The target is a bacterial DUF3800 domain-containing protein.

Target sequence: MTIITKPSIGLTQFTDFTMKGSAAKTKFVKDIKYQEDYHPIKDYWRALREGLKKYHENRYNDSYLLAIIDDAIPARQKNYQEAVKAYLKFLKNKKVQWFEPGKSNWYCDELTVRSNPELGLIIDDIPYLIKLYFKGKNERIDKHKCRSALTLLKDSHYSIEHPKSIKHAILNVQKGRLITDDESTEYHQIALESDAAQFMFIWNRL

Starting minibinder sequence: GHKISELEKYSNDDDQDEWEFLYGGKKYTIVEEQLYFSLWAADGTLIARAASIEEAKEETIKYFNKQ

All structures and binding outcomes here are computed predictions, and none has been measured.

The first variant puts glutamate in place of Asp13, a binder loop residue that makes a backbone hydrogen bond to target Tyr38 and a salt bridge with target Arg49. The substitution is predicted to enhance affinity, and the variant becomes the parent sequence. Glu13 trades both contacts for a backbone hydrogen bond to target Thr12 and sits near the like charge of target Asp43. The benefit may come from a shift of the loop more than from the side chain itself.

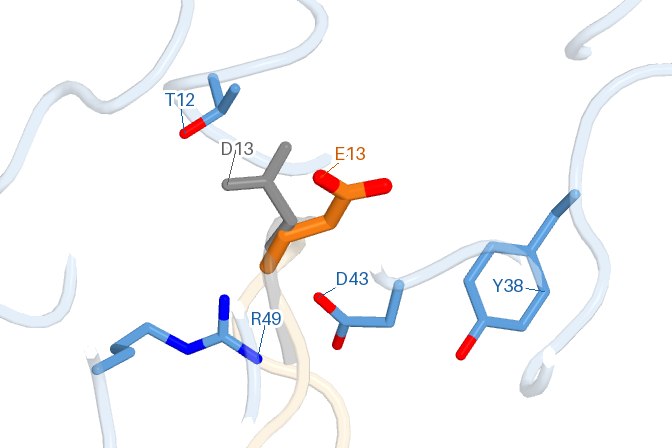
Glutamate (orange) in place of binder Asp13 (gray), with target Thr12, Tyr38, Asp43 and Arg49 (blue). These views use one predicted model apiece and draw its polar contacts as dashes; the text follows the consensus of the predictions, so the two can differ.

Next comes proline in place of binder Glu13, the residue now bonded to target Thr12 and close to target Asp43. Relative to the parent sequence, predicted binding deteriorates sharply, and Glu13 stays. The binder cannot be placed reliably on the target, so there are no contacts to explain the loss.

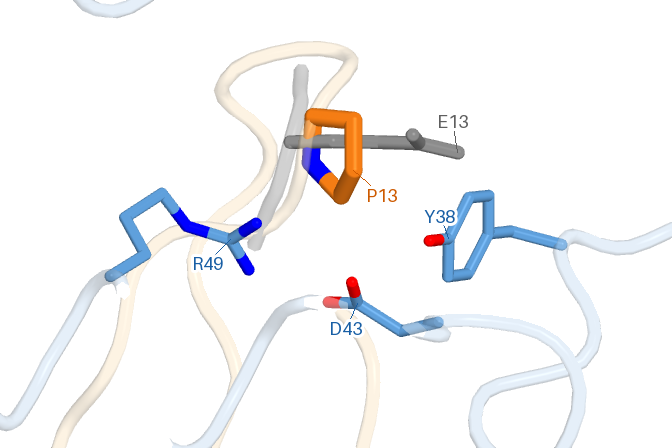
Proline in place of binder Glu13, with target Tyr38, Asp43 and Arg49.

On the binder's second strand, alanine goes in place of Glu20, which forms a salt bridge with target Arg46. This variant is expected to bind less tightly than the parent sequence and is set aside. Ala20 makes no lasting contact, and binder Glu13 loses its bond to target Thr12. A salt bridge gained between binder Glu8 and target Lys54 does not compensate, suggesting that the original charge pair helps anchor the sheet.

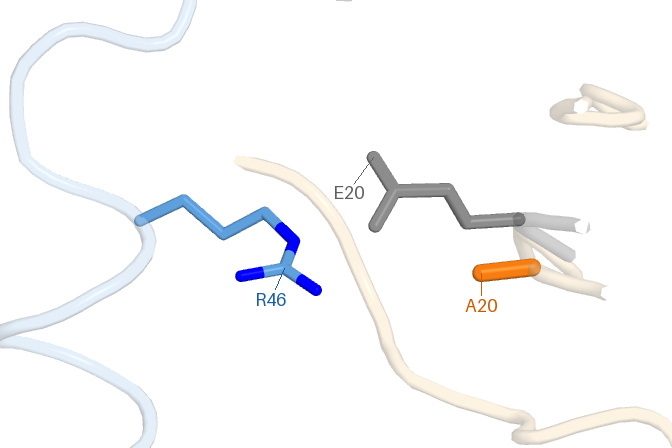
Alanine in place of binder Glu20, with target Arg46.

The binder's first strand receives aspartate in place of Tyr10, which rests against target Arg46 and Glu50. Modelled in complex with the target, the variant is seemingly a weaker binder, so Tyr10 is kept. Asp10 forms a salt bridge with target Lys53 but brings its negative charge close to target Glu50. That repulsion and the missing aromatic surface probably outweigh the new pair.

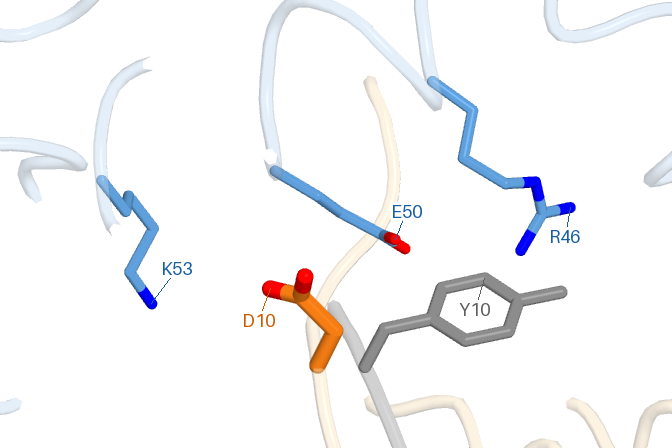
Aspartate in place of binder Tyr10, with target Arg46, Glu50 and Lys53.

Another variant has isoleucine in place of the binder's own Arg49, a fifth-strand residue that hydrogen bonds to target Gln35. The substitution reduces predicted affinity and is dropped. Ile49 finds no stable partner, and the bond from binder Glu13 to target Thr12 disappears. A shorter, nonpolar side chain presumably cannot engage this polar stretch of the target.

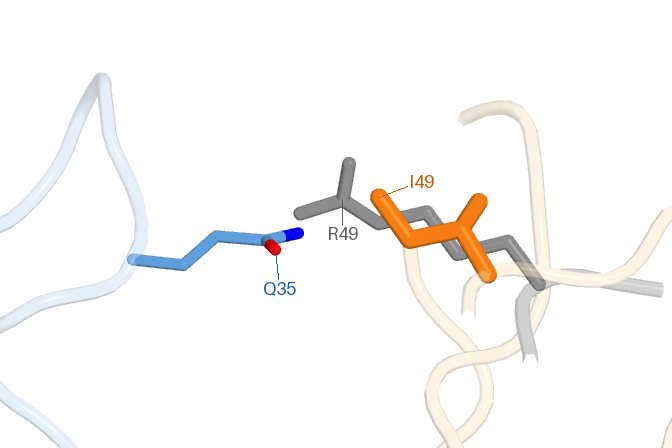
Isoleucine in place of binder Arg49, with target Gln35.

Leucine is then tried in place of Gly44, a binder loop residue with no consistent target contact. Against the parent sequence, computed binding deteriorates greatly, and glycine remains. No dependable bound arrangement emerges, leaving the cause uncertain. Glycine allows backbone angles that other residues adopt poorly, and this loop may need them.

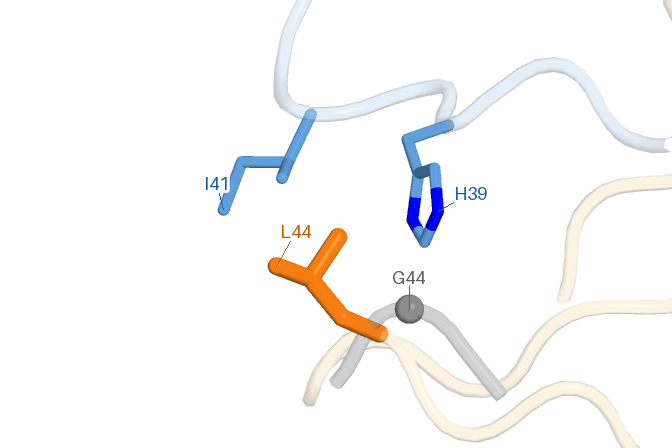
Leucine in place of binder Gly44, with target His39 and Ile41.

The following variant puts tyrosine in place of Asp14, a binder loop residue that touches target Gln13 and makes a backbone hydrogen bond to target Arg114. By prediction, it should bind more tightly than the parent sequence, which it replaces. Tyr14 keeps both contacts and also lies against target Thr12 and Tyr38, while binder Asp15 gains a backbone bond to target Arg114. The ring likely covers surface that aspartate leaves open, more than offsetting hydrogen bonds lost to target Gln35 and Arg49.

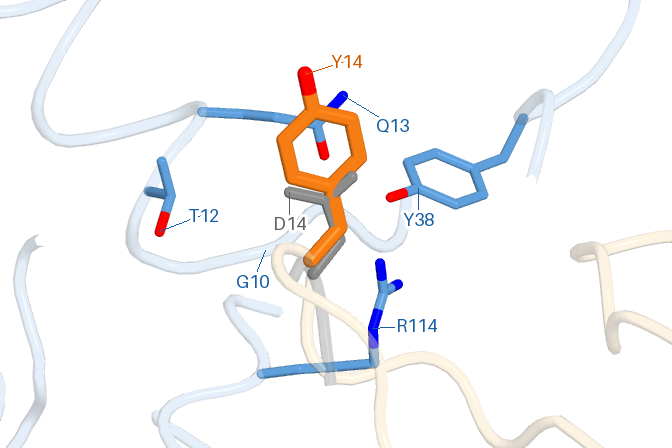
Tyrosine in place of binder Asp14, with target Thr12, Gln13, Tyr38 and Arg114.

With Tyr14 in the binder, proline is tried again in place of Glu13, which here bonds through its backbone to target Thr12, touches target Tyr38 and lies near target Asp43. The modelled variant appears a much weaker binder and is not retained. Pro13 holds the Thr12 bond and sits against target Tyr38 and Asp43, and binder Glu18 gains a hydrogen bond to that tyrosine. Farther away, binder Gln34 loses contacts with target Lys6, Pro7 and Ser8, so the cost may lie in how the whole binder is seated.

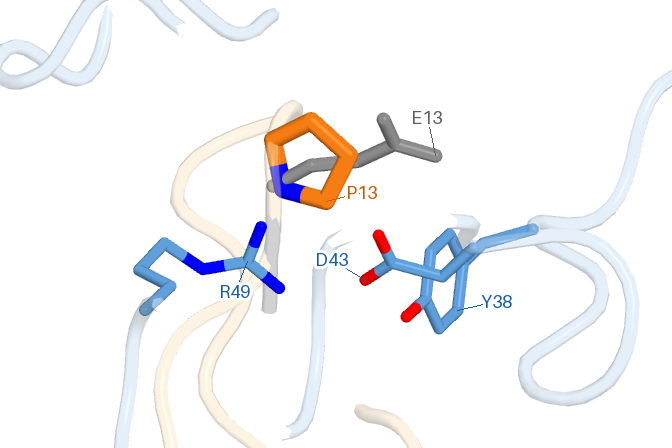
Proline in place of binder Glu13, shown with target Tyr38, Asp43 and Arg49.

Back on the binder's second strand, alanine goes in place of Glu18, which lies close to the like-charged target Asp43. The substitution enhances computed affinity and joins the parent sequence. Ala18 has no persistent target contact, but binder Glu8 gains a salt bridge with target Arg46, and binder Ser11 recovers a backbone hydrogen bond to target Arg49. Relief of repulsion between the two carboxylates is the likely reason.

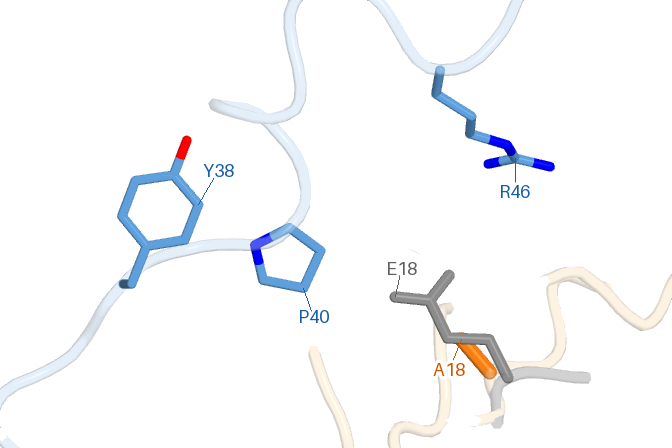
Alanine in place of binder Glu18, with target Tyr38, Pro40 and Arg46.

Arginine follows in place of binder Tyr14, which touches target Thr12, Gln13 and Tyr38 and bonds through its backbone to target Arg114. Relative to the parent sequence, predicted binding deteriorates, so Tyr14 stays. Arg14 preserves these contacts except the one with Thr12, and binder Glu13 loses its backbone bonds to target Thr12 and Asp43. Of the three side chains seen here, only tyrosine rests on Thr12, which suggests that a broad ring suits the site better than either charge.

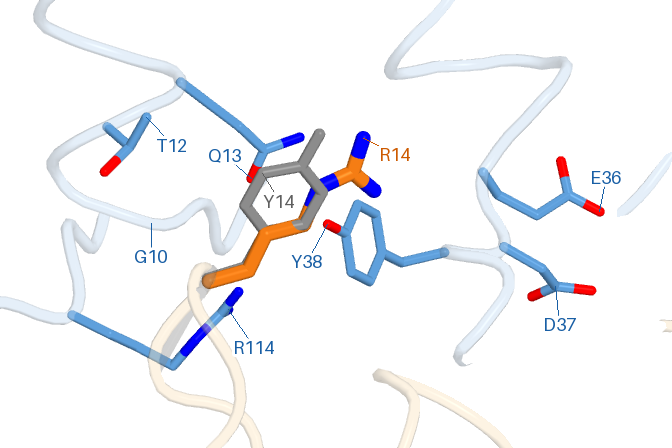
Arginine in place of binder Tyr14, with target Thr12, Gln13, Tyr38 and Arg114.

Valine is next put in place of Leu22, a residue on the binder's second strand with no regular target contact. The variant is expected to bind about as well as the parent sequence, which keeps Leu22. Val22 likewise stays out of the interface, probably explaining the indifference, although binder Ser11 adds a backbone hydrogen bond to target Glu50.

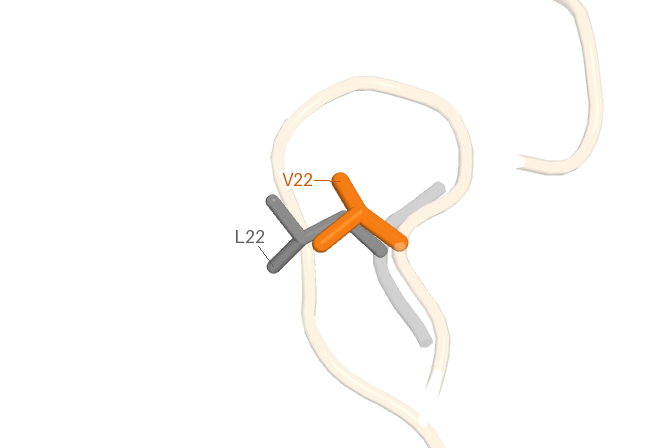
Valine in place of binder Leu22, with no target residue near enough to draw.

The binder's third strand receives alanine in place of Val31, which only grazes target Pro40. Modelled with the target, this variant is seemingly no different as a binder, and Val31 is retained. Ala31 touches target Tyr38, as does binder Tyr10, which also hydrogen bonds to it. Binder Glu8 loses its salt bridge with target Arg46, so gains and losses may cancel.

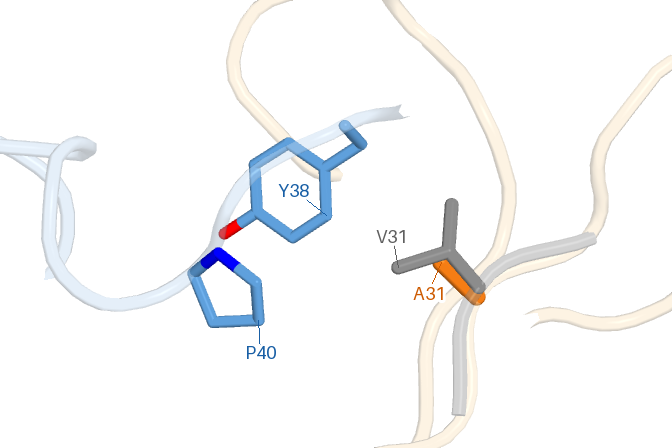
Alanine in place of binder Val31, with target Tyr38 and Pro40.

In the binder carrying Tyr14 and Ala18, proline goes in place of Glu13. Here the glutamate makes backbone bonds to target Thr12 and Asp43, hydrogen bonds to target Tyr38, and touches both that ring and the like-charged Asp43. The substitution is predicted to enhance affinity and is carried forward. Pro13 keeps the Thr12 bond and nestles against target Tyr38, Asp43 and Arg49, while binder Tyr10 gains a hydrogen bond to Tyr38.

Only binder position 18 separates this variant from the previous proline variant, so the predicted value of proline depends on that position. Perhaps the stiffer, less acidic loop can settle properly only once binder Glu18 no longer lies beside target Tyr38 and Asp43.

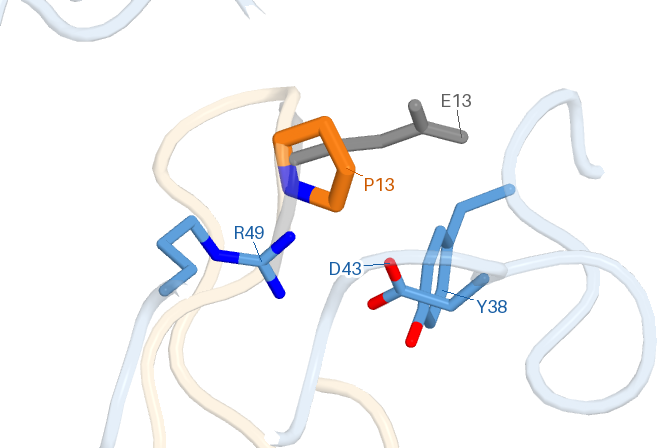
Proline in place of binder Glu13, drawn beside target Tyr38, Asp43 and Arg49.

In another binder loop, glutamine goes in place of Leu35, which leans on target Thr2 and Ile4. Predicted binding persists essentially unchanged, and the parent sequence keeps leucine. The glutamine still touches Ile4 and hydrogen bonds to the backbone of Thr2, apparently an even exchange of packing for a polar contact.

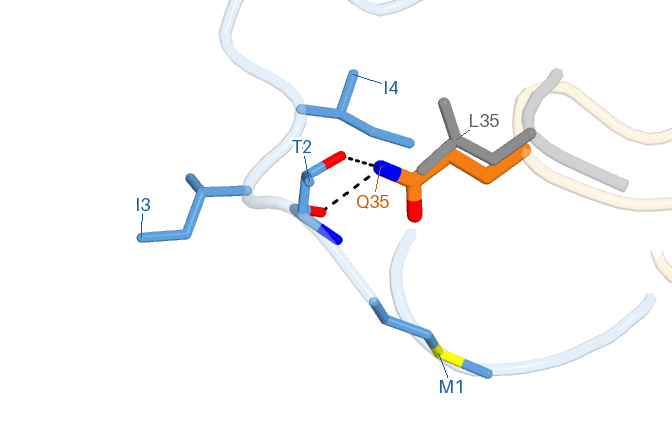
Glutamine in place of binder Leu35, with target Met1, Thr2, Ile3 and Ile4.

Aspartate is tried in place of Asn12, which sits on the binder's first strand against target Tyr38. The variant is expected to bind less tightly than the parent sequence and is set aside. Asp12 still touches Tyr38, but binder Asp15 loses its backbone bond to target Arg114, and binder Glu33 comes near the like charge of target Asp37. Since the two side chains are similar in shape, the added charge may be what unsettles the interface.

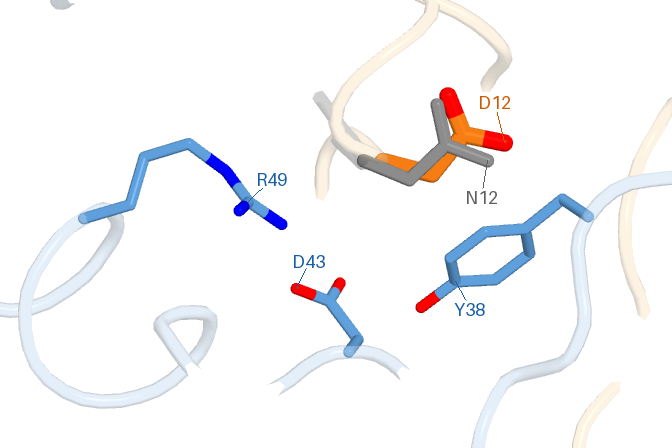
Aspartate in place of binder Asn12, with target Tyr38, Asp43 and Arg49.

Lysine is put in place of binder Arg49, which in this parent sequence forms a salt bridge with target Glu36. In the modelled complex the variant seems a weaker binder, so arginine stays. Lys49 holds no steady partner, and binder Tyr36 loses its packing against Glu36. With isoleucine also disfavored, the position probably needs arginine's reach and multiple hydrogen bond donors, beyond positive charge alone.

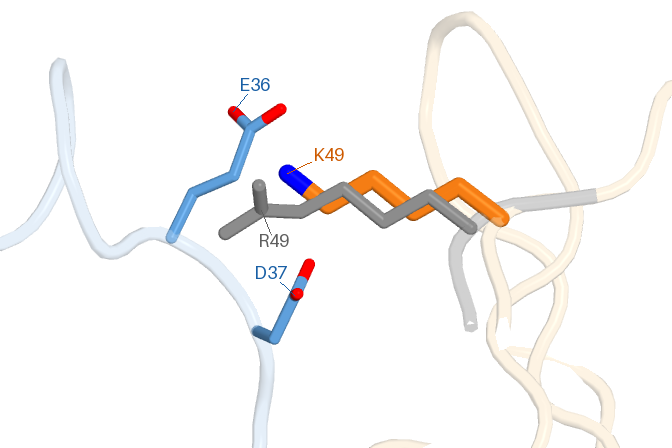
Lysine in place of binder Arg49, with target Glu36 and Asp37.

The best design overall carries proline in place of Asp13, tyrosine in place of Asp14 and alanine in place of Glu18. It is predicted to bind far better than the starting minibinder, with a confidently modelled interface.

Final sequence: GHKISELEKYSNPYDQDAWEFLYGGKKYTIVEEQLYFSLWAADGTLIARAASIEEAKEETIKYFNKQ

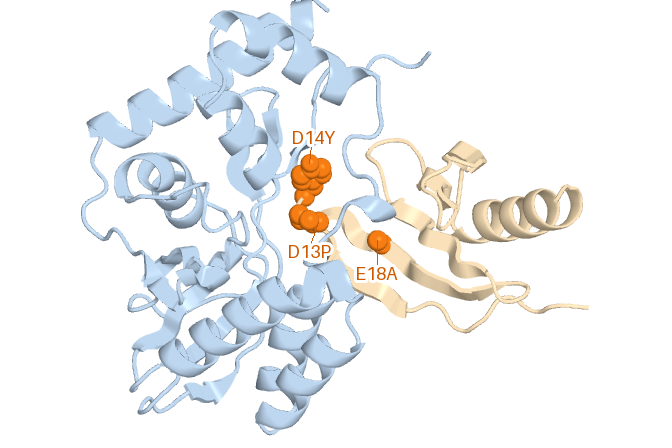
The whole final complex, with the target pale blue, the binder pale orange and the side chains that differ from the start as orange spheres.

The predictions favor a binder that surrounds target Tyr38 with uncharged side chains: tyrosine at binder positions 10 and 14, asparagine at 12 and proline at 13. The ring at 14 also covers target Thr12 and Gln13, while the backbone at 14 and 15 bonds to target Arg114. Proline at 13 is favored only alongside the small, neutral Ala18, and is strongly disfavored in both backgrounds with Glu18.

Around this center, the models favor specific charge pairs, with binder Glu20 meeting target Arg46 and binder Arg49 meeting target Glu36. Binder Glu8, Asp15 and Asp17 pair with target Arg46, Lys131 and Lys103 respectively, and binder Gln34 and Trp40 add packing, though no substitution tests these five. Binder positions 22, 31 and 35 each tolerate the one alternative tried. The predictions argue against acidic residues at binder positions 10, 12 and 18, aspartate or arginine at 14, removing the carboxylate at 20, replacing the arginine at 49, and putting a bulky residue such as leucine in place of Gly44.